Replacements in a minibinder against the major allergen Mal d 1

Target, Mal d 1: MGVYTFENEFTSEIPPSRLFKAFVLDADNLIPKIAPQAIKQAEILEGNGGPGTIKKITFGEGSQYGYVKHRIDSIDEASYSYSYTLIEGDALTDTIEKISYETKLVACGSGSTIKSISHYHTKGNIEIKEEHVKVGKEKAHGLFKLIESYLKDHPDAYN

Starting binder: NEYDEVIEEFQRRVDRIKSYSEEEVEELLEEVRDFYYENEDGNLTSAQKRALLVLIIIALFYLYP

Folding the sequences together gives this model.
Amino acid sequence: MGVYTFENEFTSEIPPSRLFKAFVLDADNLIPKIAPQAIKQAEILEGNGGPGTIKKITFGEGSQYGYVKHRIDSIDEASYSYSYTLIEGDALTDTIEKISYETKLVACGSGSTIKSISHYHTKGNIEIKEEHVKVGKEKAHGLFKLIESYLKDHPDAYN
Amino acid sequence: NEYDEVIEEFQRRVDRIKSYSEEEVEELLEEVRDFYYENEDGNLTSAQKRALLVLIIIALFYLYP
Repeated sequence: MGVYTFENEFTSEIPPSRLFKAFVLDADNLIPKIAPQAIKQAEILEGNGGPGTIKKITFGEGSQYGYVKHRIDSIDEASYSYSYTLIEGDALTDTIEKISYETKLVACGSGSTIKSISHYHTKGNIEIKEEHVKVGKEKAHGLFKLIESYLKDHPDAYN
Repeated sequence: NEYDEVIEEFQRRVDRIKSYSEEEVEELLEEVRDFYYENEDGNLTSAQKRALLVLIIIALFYLYP
């Protein structure tokens, strides 16, 4: 059993208040709207959106996989901080118990720096493949860029 | 324009994604990824960039949940 920690960082010209609203607070509605072939829907199974909430994210028709479940660990709009744990889904396989994520947005000029930390909790002394982490980072980067592009084209959204 | 035609062809291939082998989807992902990054700072419109990003995301989720 081990814990493997990875860091990731992005930059954006979008202010942290807009990014947090779109990327954290409303992503469950926004992402299925703009990329339904990848993410069909997100639904609350338990809780009301605060810490302890369980969400089920159903993948779209373009995916050969079904779903994942997230548990919200903490969410704080005032500090632009969000953490959640992937607790169920095909991404965990028989070698990973859970993956926790911590994200913080920091103002950087008129834009933002987005800092993320991931913790892979293994079901034994199994080493995490570098390729698995790279793919996770690419997915996160793609979704981030997609939302950023949406915000640039919709200046009235998420103000 | 020229970019629209390329993007539409990528879309048609992604629409048929379940008919491809995993190796063929990996090739498609690489092709879309290469096109996006080669033209990211060029003449792609925001809508074209989003369309390409959606295709990349679909292929990634198909291959790697």

Every structure and effect on binding described here was computed, not measured.

The first candidate had phenylalanine in place of Ile57 and arginine in place of Leu60, both in the binder's third helix. It was predicted to engage the target far less tightly than the parent sequence, meaning the best design so far, and was dropped. Phe57 kept target Leu143 and Leu146 but traded Gly142 for Ala38. Arg60 formed a salt bridge with target Glu138, while binder Arg33 lost its own. The ring may have been too bulky, though the two effects could not be separated.

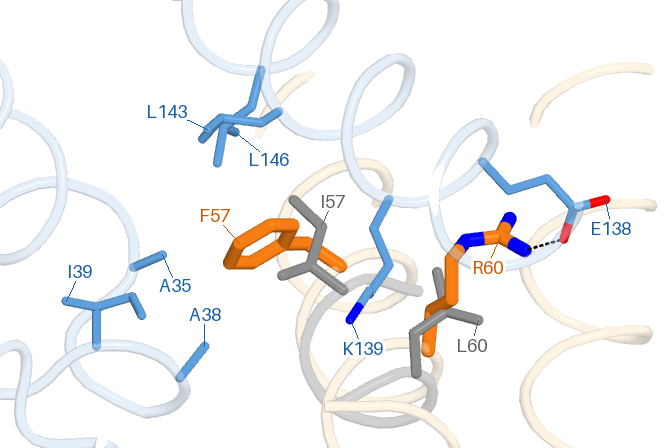
Phenylalanine in place of Ile57 and arginine in place of Leu60 near target Glu138, Leu143 and Leu146, with old side chains gray, new ones orange and target residues blue. Each close-up shows one of several predicted models, with close polar atoms joined by dashes; the text follows the consensus of the predictions, so the two can differ.

Lysine in place of Arg33, in the second helix, made predicted binding essentially no different and was not kept. Both side chains formed a salt bridge with target Glu138, suggesting that either positive group could serve.

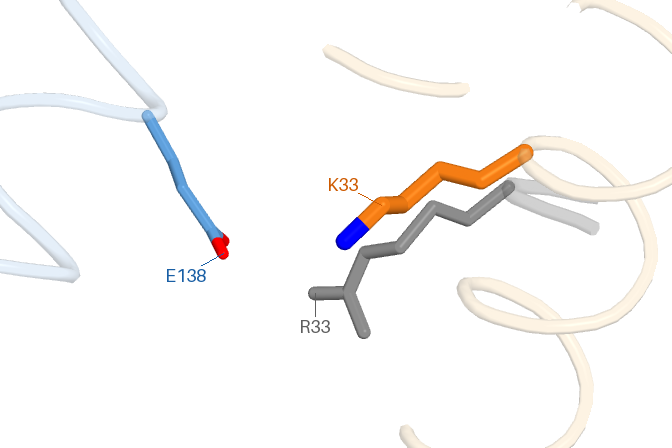
Lysine in place of Arg33, beside target Glu138.

With aspartate in place of Ser46 and phenylalanine in place of Ile58, both in the third helix, the binder was predicted to bind much like the parent sequence. Asp46 exchanged a hydrogen bond to target Asp153 for a backbone bond to Ser149, and brought its negative charge close to Asp153. Phe58 kept target Gln37 and Ala38 and added Gly62. Gains and costs may have cancelled, and neither replacement was retained.

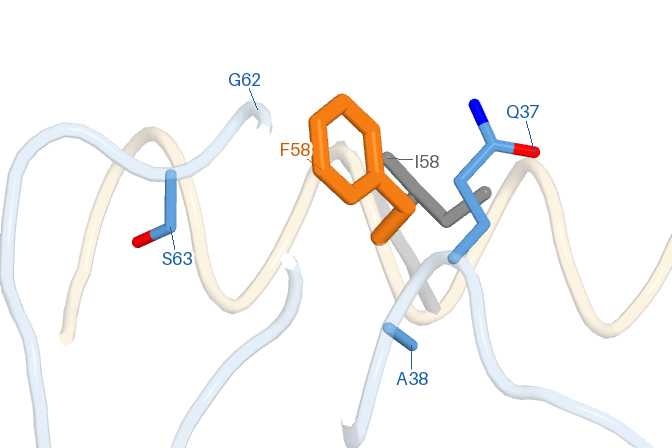
Phenylalanine in place of Ile58, with target Gln37, Ala38 and Gly62.

The candidate bearing proline in place of Asp15, in the first helix, and phenylalanine in place of Glu40, in a loop, engaged the target less tightly in the model and was set aside. Position 15 only grazed target Gln37 before and after. Phe40 gave up the salt bridge to target Lys145 and found no steady partner. Proline lacks the backbone hydrogen that helices rely on, so strain within the binder was another possible cause.

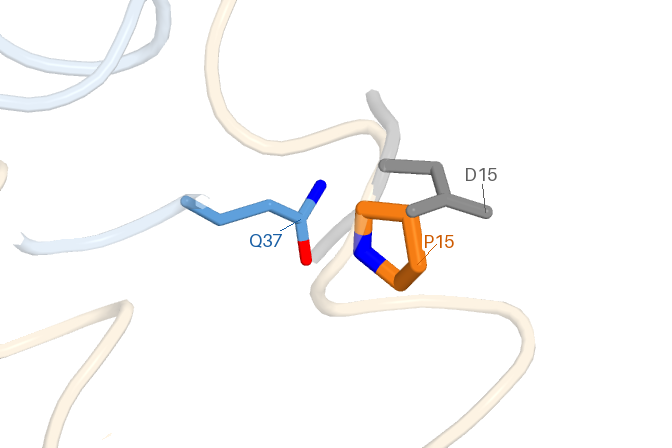
Proline in place of Asp15, near target Gln37.

Valine in place of Ile57 and arginine in place of Tyr62, both in the third helix, made predicted binding stronger. The smaller Val57 still lay against target Gly142, Leu143 and Leu146. Arg62 kept the backbone hydrogen bond to target Gln64, while its packing moved from Ser63 and Gln64 to Gly62. Binder Phe61 gained target Ala38, and binder Leu63 gained a backbone bond to target Tyr65, although some contacts elsewhere lapsed. The helix may have settled differently against the target. Both replacements entered the parent sequence.

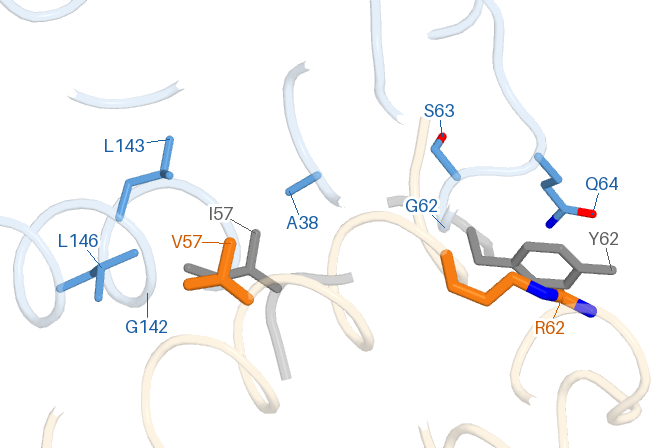
Valine in place of Ile57 and arginine in place of Tyr62, with target Gly62, Gln64, Gly142, Leu143 and Leu146.

As for lysine in place of Glu40, this loop variant was predicted to bind about as well as the parent sequence, which stayed unchanged. Reversing the charge removed the salt bridge to target Lys145 and left no lasting contact, so that bridge probably contributed little.

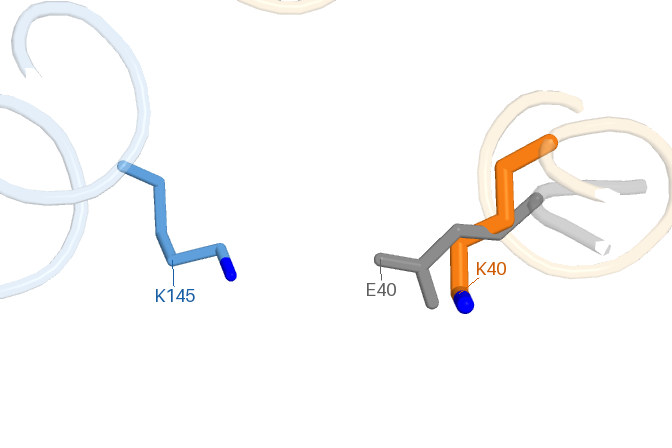
Lysine in place of Glu40, with target Lys145.

The binder bearing tyrosine in place of Phe61 and glutamate in place of Arg62, late in the third helix, was expected to engage the target about as tightly as the parent sequence. Tyr61 held on to target Ile39, Phe59 and Lys139 but lost Ala38, Leu143 and the backbone bond to Ser63. Glu62 formed hydrogen bonds with target Ser63, Gln64 and Tyr65. These polar contacts may have offset the reduced packing. Neither replacement was carried forward.

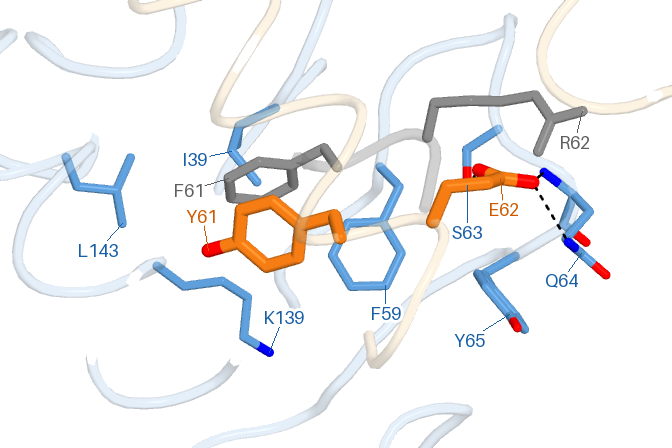
Tyrosine in place of Phe61 and glutamate in place of Arg62, with target Ile39, Phe59, Ser63 and Gln64.

Histidine in place of Ile17, in the first helix, made modelled binding weaker and was discarded. Isoleucine had only brushed target Gly62, and histidine was similarly marginal against Glu61. However, binder residues 61 to 63 lost their backbone hydrogen bonds to the target loop spanning Ser63 to Tyr65. Ile17 may therefore have helped indirectly, by supporting the end of the third helix.

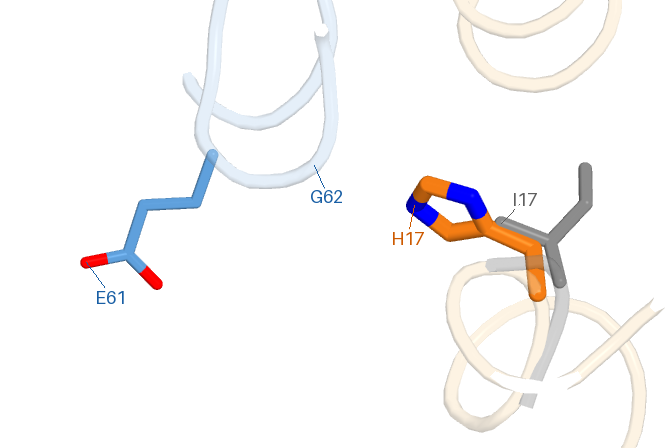
Histidine in place of Ile17, near target Glu61 and Gly62.

With threonine in place of Ser46 and methionine in place of Phe61, at opposite ends of the third helix, the candidate was predicted to bind far more loosely and was dropped. Thr46 lost the hydrogen bond to target Asp153. Met61 retained target Ala38 and Phe59 but let go of Ile39, Ser63, Lys139 and Leu143. Loosening both ends of the helix at once could account for the large decline.

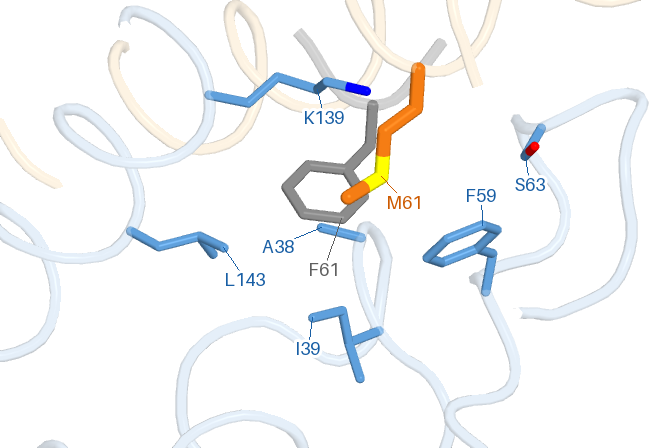
Methionine in place of Phe61, among target Ala38, Ile39, Phe59, Lys139 and Leu143.

The next candidate carried threonine in place of Leu60, in the third helix, and valine in place of Pro65, at the C-terminus. It was computed to engage the target far less tightly than the parent sequence and was not kept. Thr60 still touched target Glu138 and Lys139, though threonine offers less nonpolar surface than leucine. Val65 kept target Asp90 but lost Tyr65, Ala91 and the backbone bond to Lys139. Backbone bonds from binder Arg62 and Leu63 also disappeared, suggesting a displaced tail.

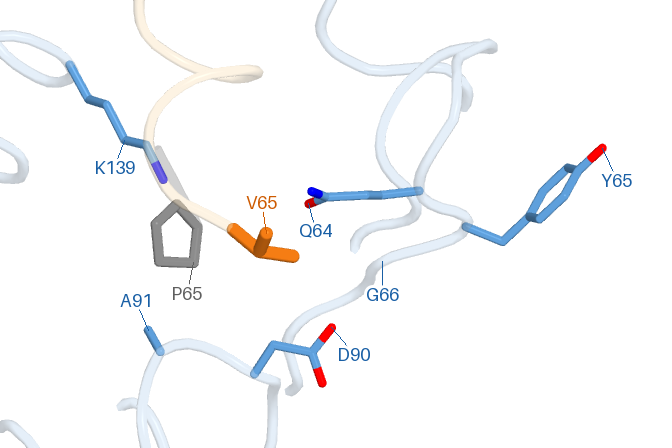
Valine in place of Pro65, with target Tyr65, Asp90, Ala91 and Lys139.

Tyrosine in place of Arg62 restored the starting residue and made predicted binding about the same, so arginine stayed. Tyr62 rested on target Gln64 instead of Gly62 and preserved the backbone bond to Gln64. Because this candidate differed from the starting binder only by Val57, it pointed to valine as the main source of the earlier gain.

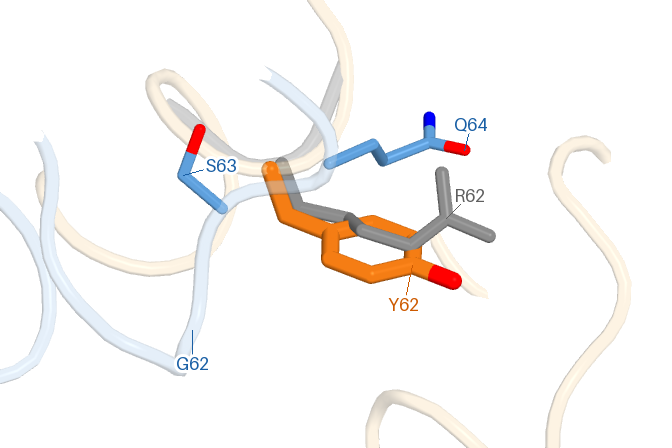
Tyrosine in place of Arg62, beside target Gly62, Ser63 and Gln64.

Given phenylalanine in place of Leu53, midway along the third helix, the binder was expected to bind far more loosely, and leucine was retained. Both residues packed against target Lys145 and Leu146. Farther away, binder Ser46 lost its bond to target Asp153, and binder Phe61 lost target Ala38 and Leu143. Although a few other contacts appeared, the larger ring may have levered the helix out of its preferred position.

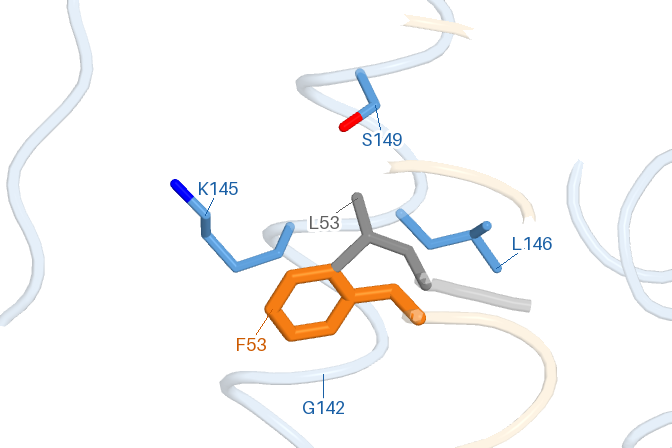
Phenylalanine in place of Leu53, with target Gly142, Lys145, Leu146 and Ser149.

The binder bearing only methionine in place of Phe61 was predicted to engage the target less tightly than the parent sequence and was set aside. Met61 reached target Ala38, Ile39 and Phe59 but lost Lys139, Leu143 and the backbone bond to Ser63. Tested alone, this replacement suggested that a broad aromatic ring filled the largely hydrophobic pocket better than a flexible chain.

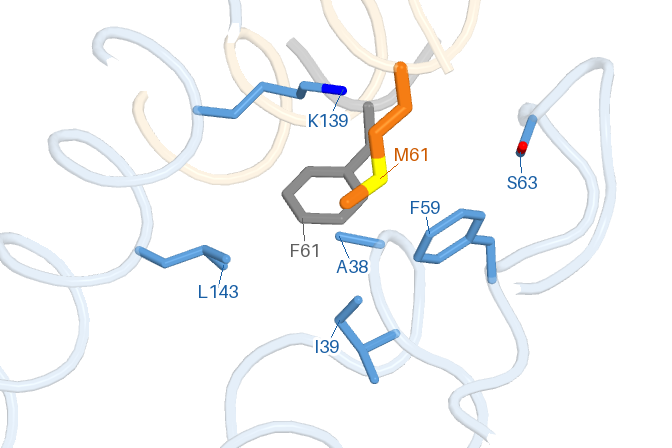
Methionine in place of Phe61, with target Ala38, Ile39, Phe59 and Ser63.

Alanine in place of Val54 and isoleucine in place of Val57, about a turn apart in the third helix, made computed binding weaker, and neither was kept. Ala54 touched target Gln37 instead of Leu146. Ile57 added target Ala38 to valine's contacts, while binder Phe61 lost target Ala38, Leu143 and its bond to Ser63. Isoleucine may have crowded the neighbouring ring, but the lost hydrophobic packing at position 54 could also have mattered.

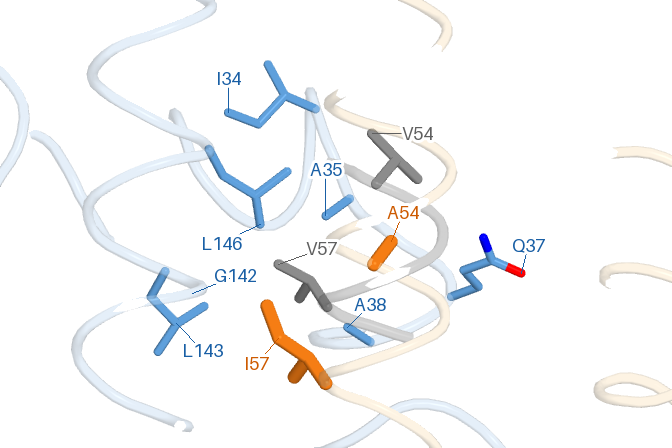
Alanine in place of Val54 and isoleucine in place of Val57, with target Gln37, Ala38, Leu143 and Leu146.

With leucine in place of Arg50, early in the third helix, the candidate was predicted to bind more tightly and became the parent sequence. Arginine had packed against target Leu146 and formed a salt bridge with Asp153. Leucine instead lay against target Ser149, Tyr150 and Asp153, with a backbone hydrogen bond to Ser149. Target Asp153 also gained packing from binder Ser46 and a backbone bond from binder Ala47. A compact nonpolar side chain apparently let this end sit closer, outweighing the loss of the bridge and a few contacts farther along.

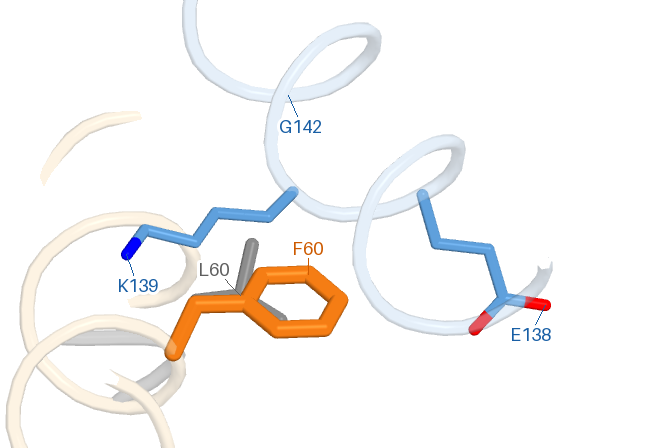
Phenylalanine in place of Leu60, with target Glu138, Lys139 and Gly142.

That account of position 50 belongs after one further candidate, which was tested just before it on the parent sequence that still carried Arg50. The binder bearing phenylalanine in place of Leu60, in the third helix, was predicted to engage the target less tightly and was not kept. Phe60 packed against target Glu138 and Lys139 as leucine had, and binder Ser46 lost its distant hydrogen bond to target Asp153. The local contacts did not explain the decline.

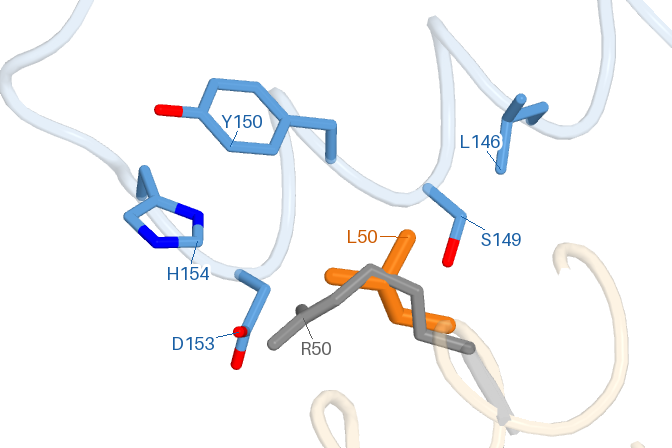
Leucine in place of Arg50, with target Leu146, Ser149, Tyr150 and Asp153.

Lysine in place of Ser46 and serine in place of Leu50, both early in the third helix, made predicted binding weaker and were discarded. Lys46 still touched target Asp153 but moved its hydrogen bond to the backbone of Lys152. Ser50 bonded to target Ser149 without leucine's packing on Ser149, Tyr150 and Asp153, and binder Ala47 lost its backbone bond. Serine was probably too small and polar for this patch, though lysine may have shared the cost.

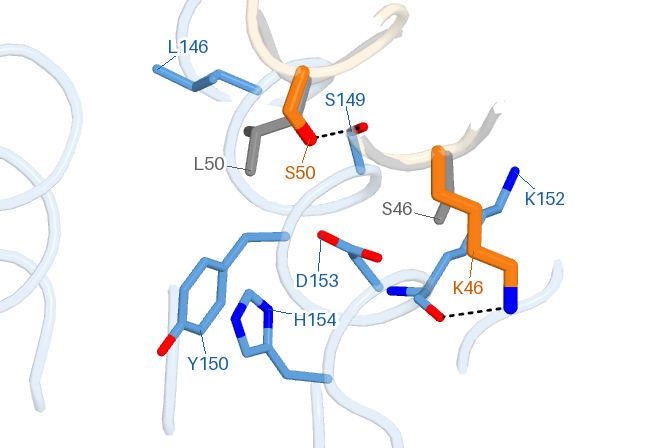
Lysine in place of Ser46 and serine in place of Leu50, with target Ser149, Tyr150, Lys152 and Asp153.

The best design carried leucine in place of Arg50, valine in place of Ile57 and arginine in place of Tyr62. Its interface was modelled with confidence, and its predicted binding was far stronger than that of the starting binder.

Final binder: NEYDEVIEEFQRRVDRIKSYSEEEVEELLEEVRDFYYENEDGNLTSAQKLALLVLIVIALFRLYP

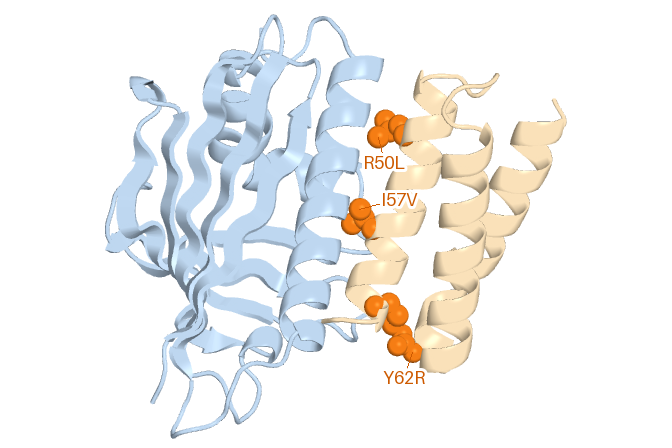
The final complex, with the target pale blue, the binder pale orange and side chains that differ from the start as orange spheres.

The predictions favored a third helix with a closely fitted hydrophobic face: leucine at binder position 50 against target Ser149 and Tyr150, leucine at 53 and valines at 54 and 57 around target Leu146, leucine at 60 beside target Glu138, and an aromatic ring at 61 against target Ile39 and Phe59. The best design also kept binder Ser46 bonded to target Asp153, along with binder Ile17 and Pro65, which may steady the C-terminal end. Binder positions 33, 40 and 62 tolerated lysine, lysine and tyrosine, respectively.

The predictions disfavored phenylalanine at binder positions 53 and 60, methionine at 61 and histidine at 17. Paired replacements also cast doubt on phenylalanine at 57, smaller residues at 50, 54 and 60, valine at 65 and proline within the first helix. Overall, matching side-chain size to the surface of Mal d 1 appeared to matter more than adding bulk or preserving every salt bridge.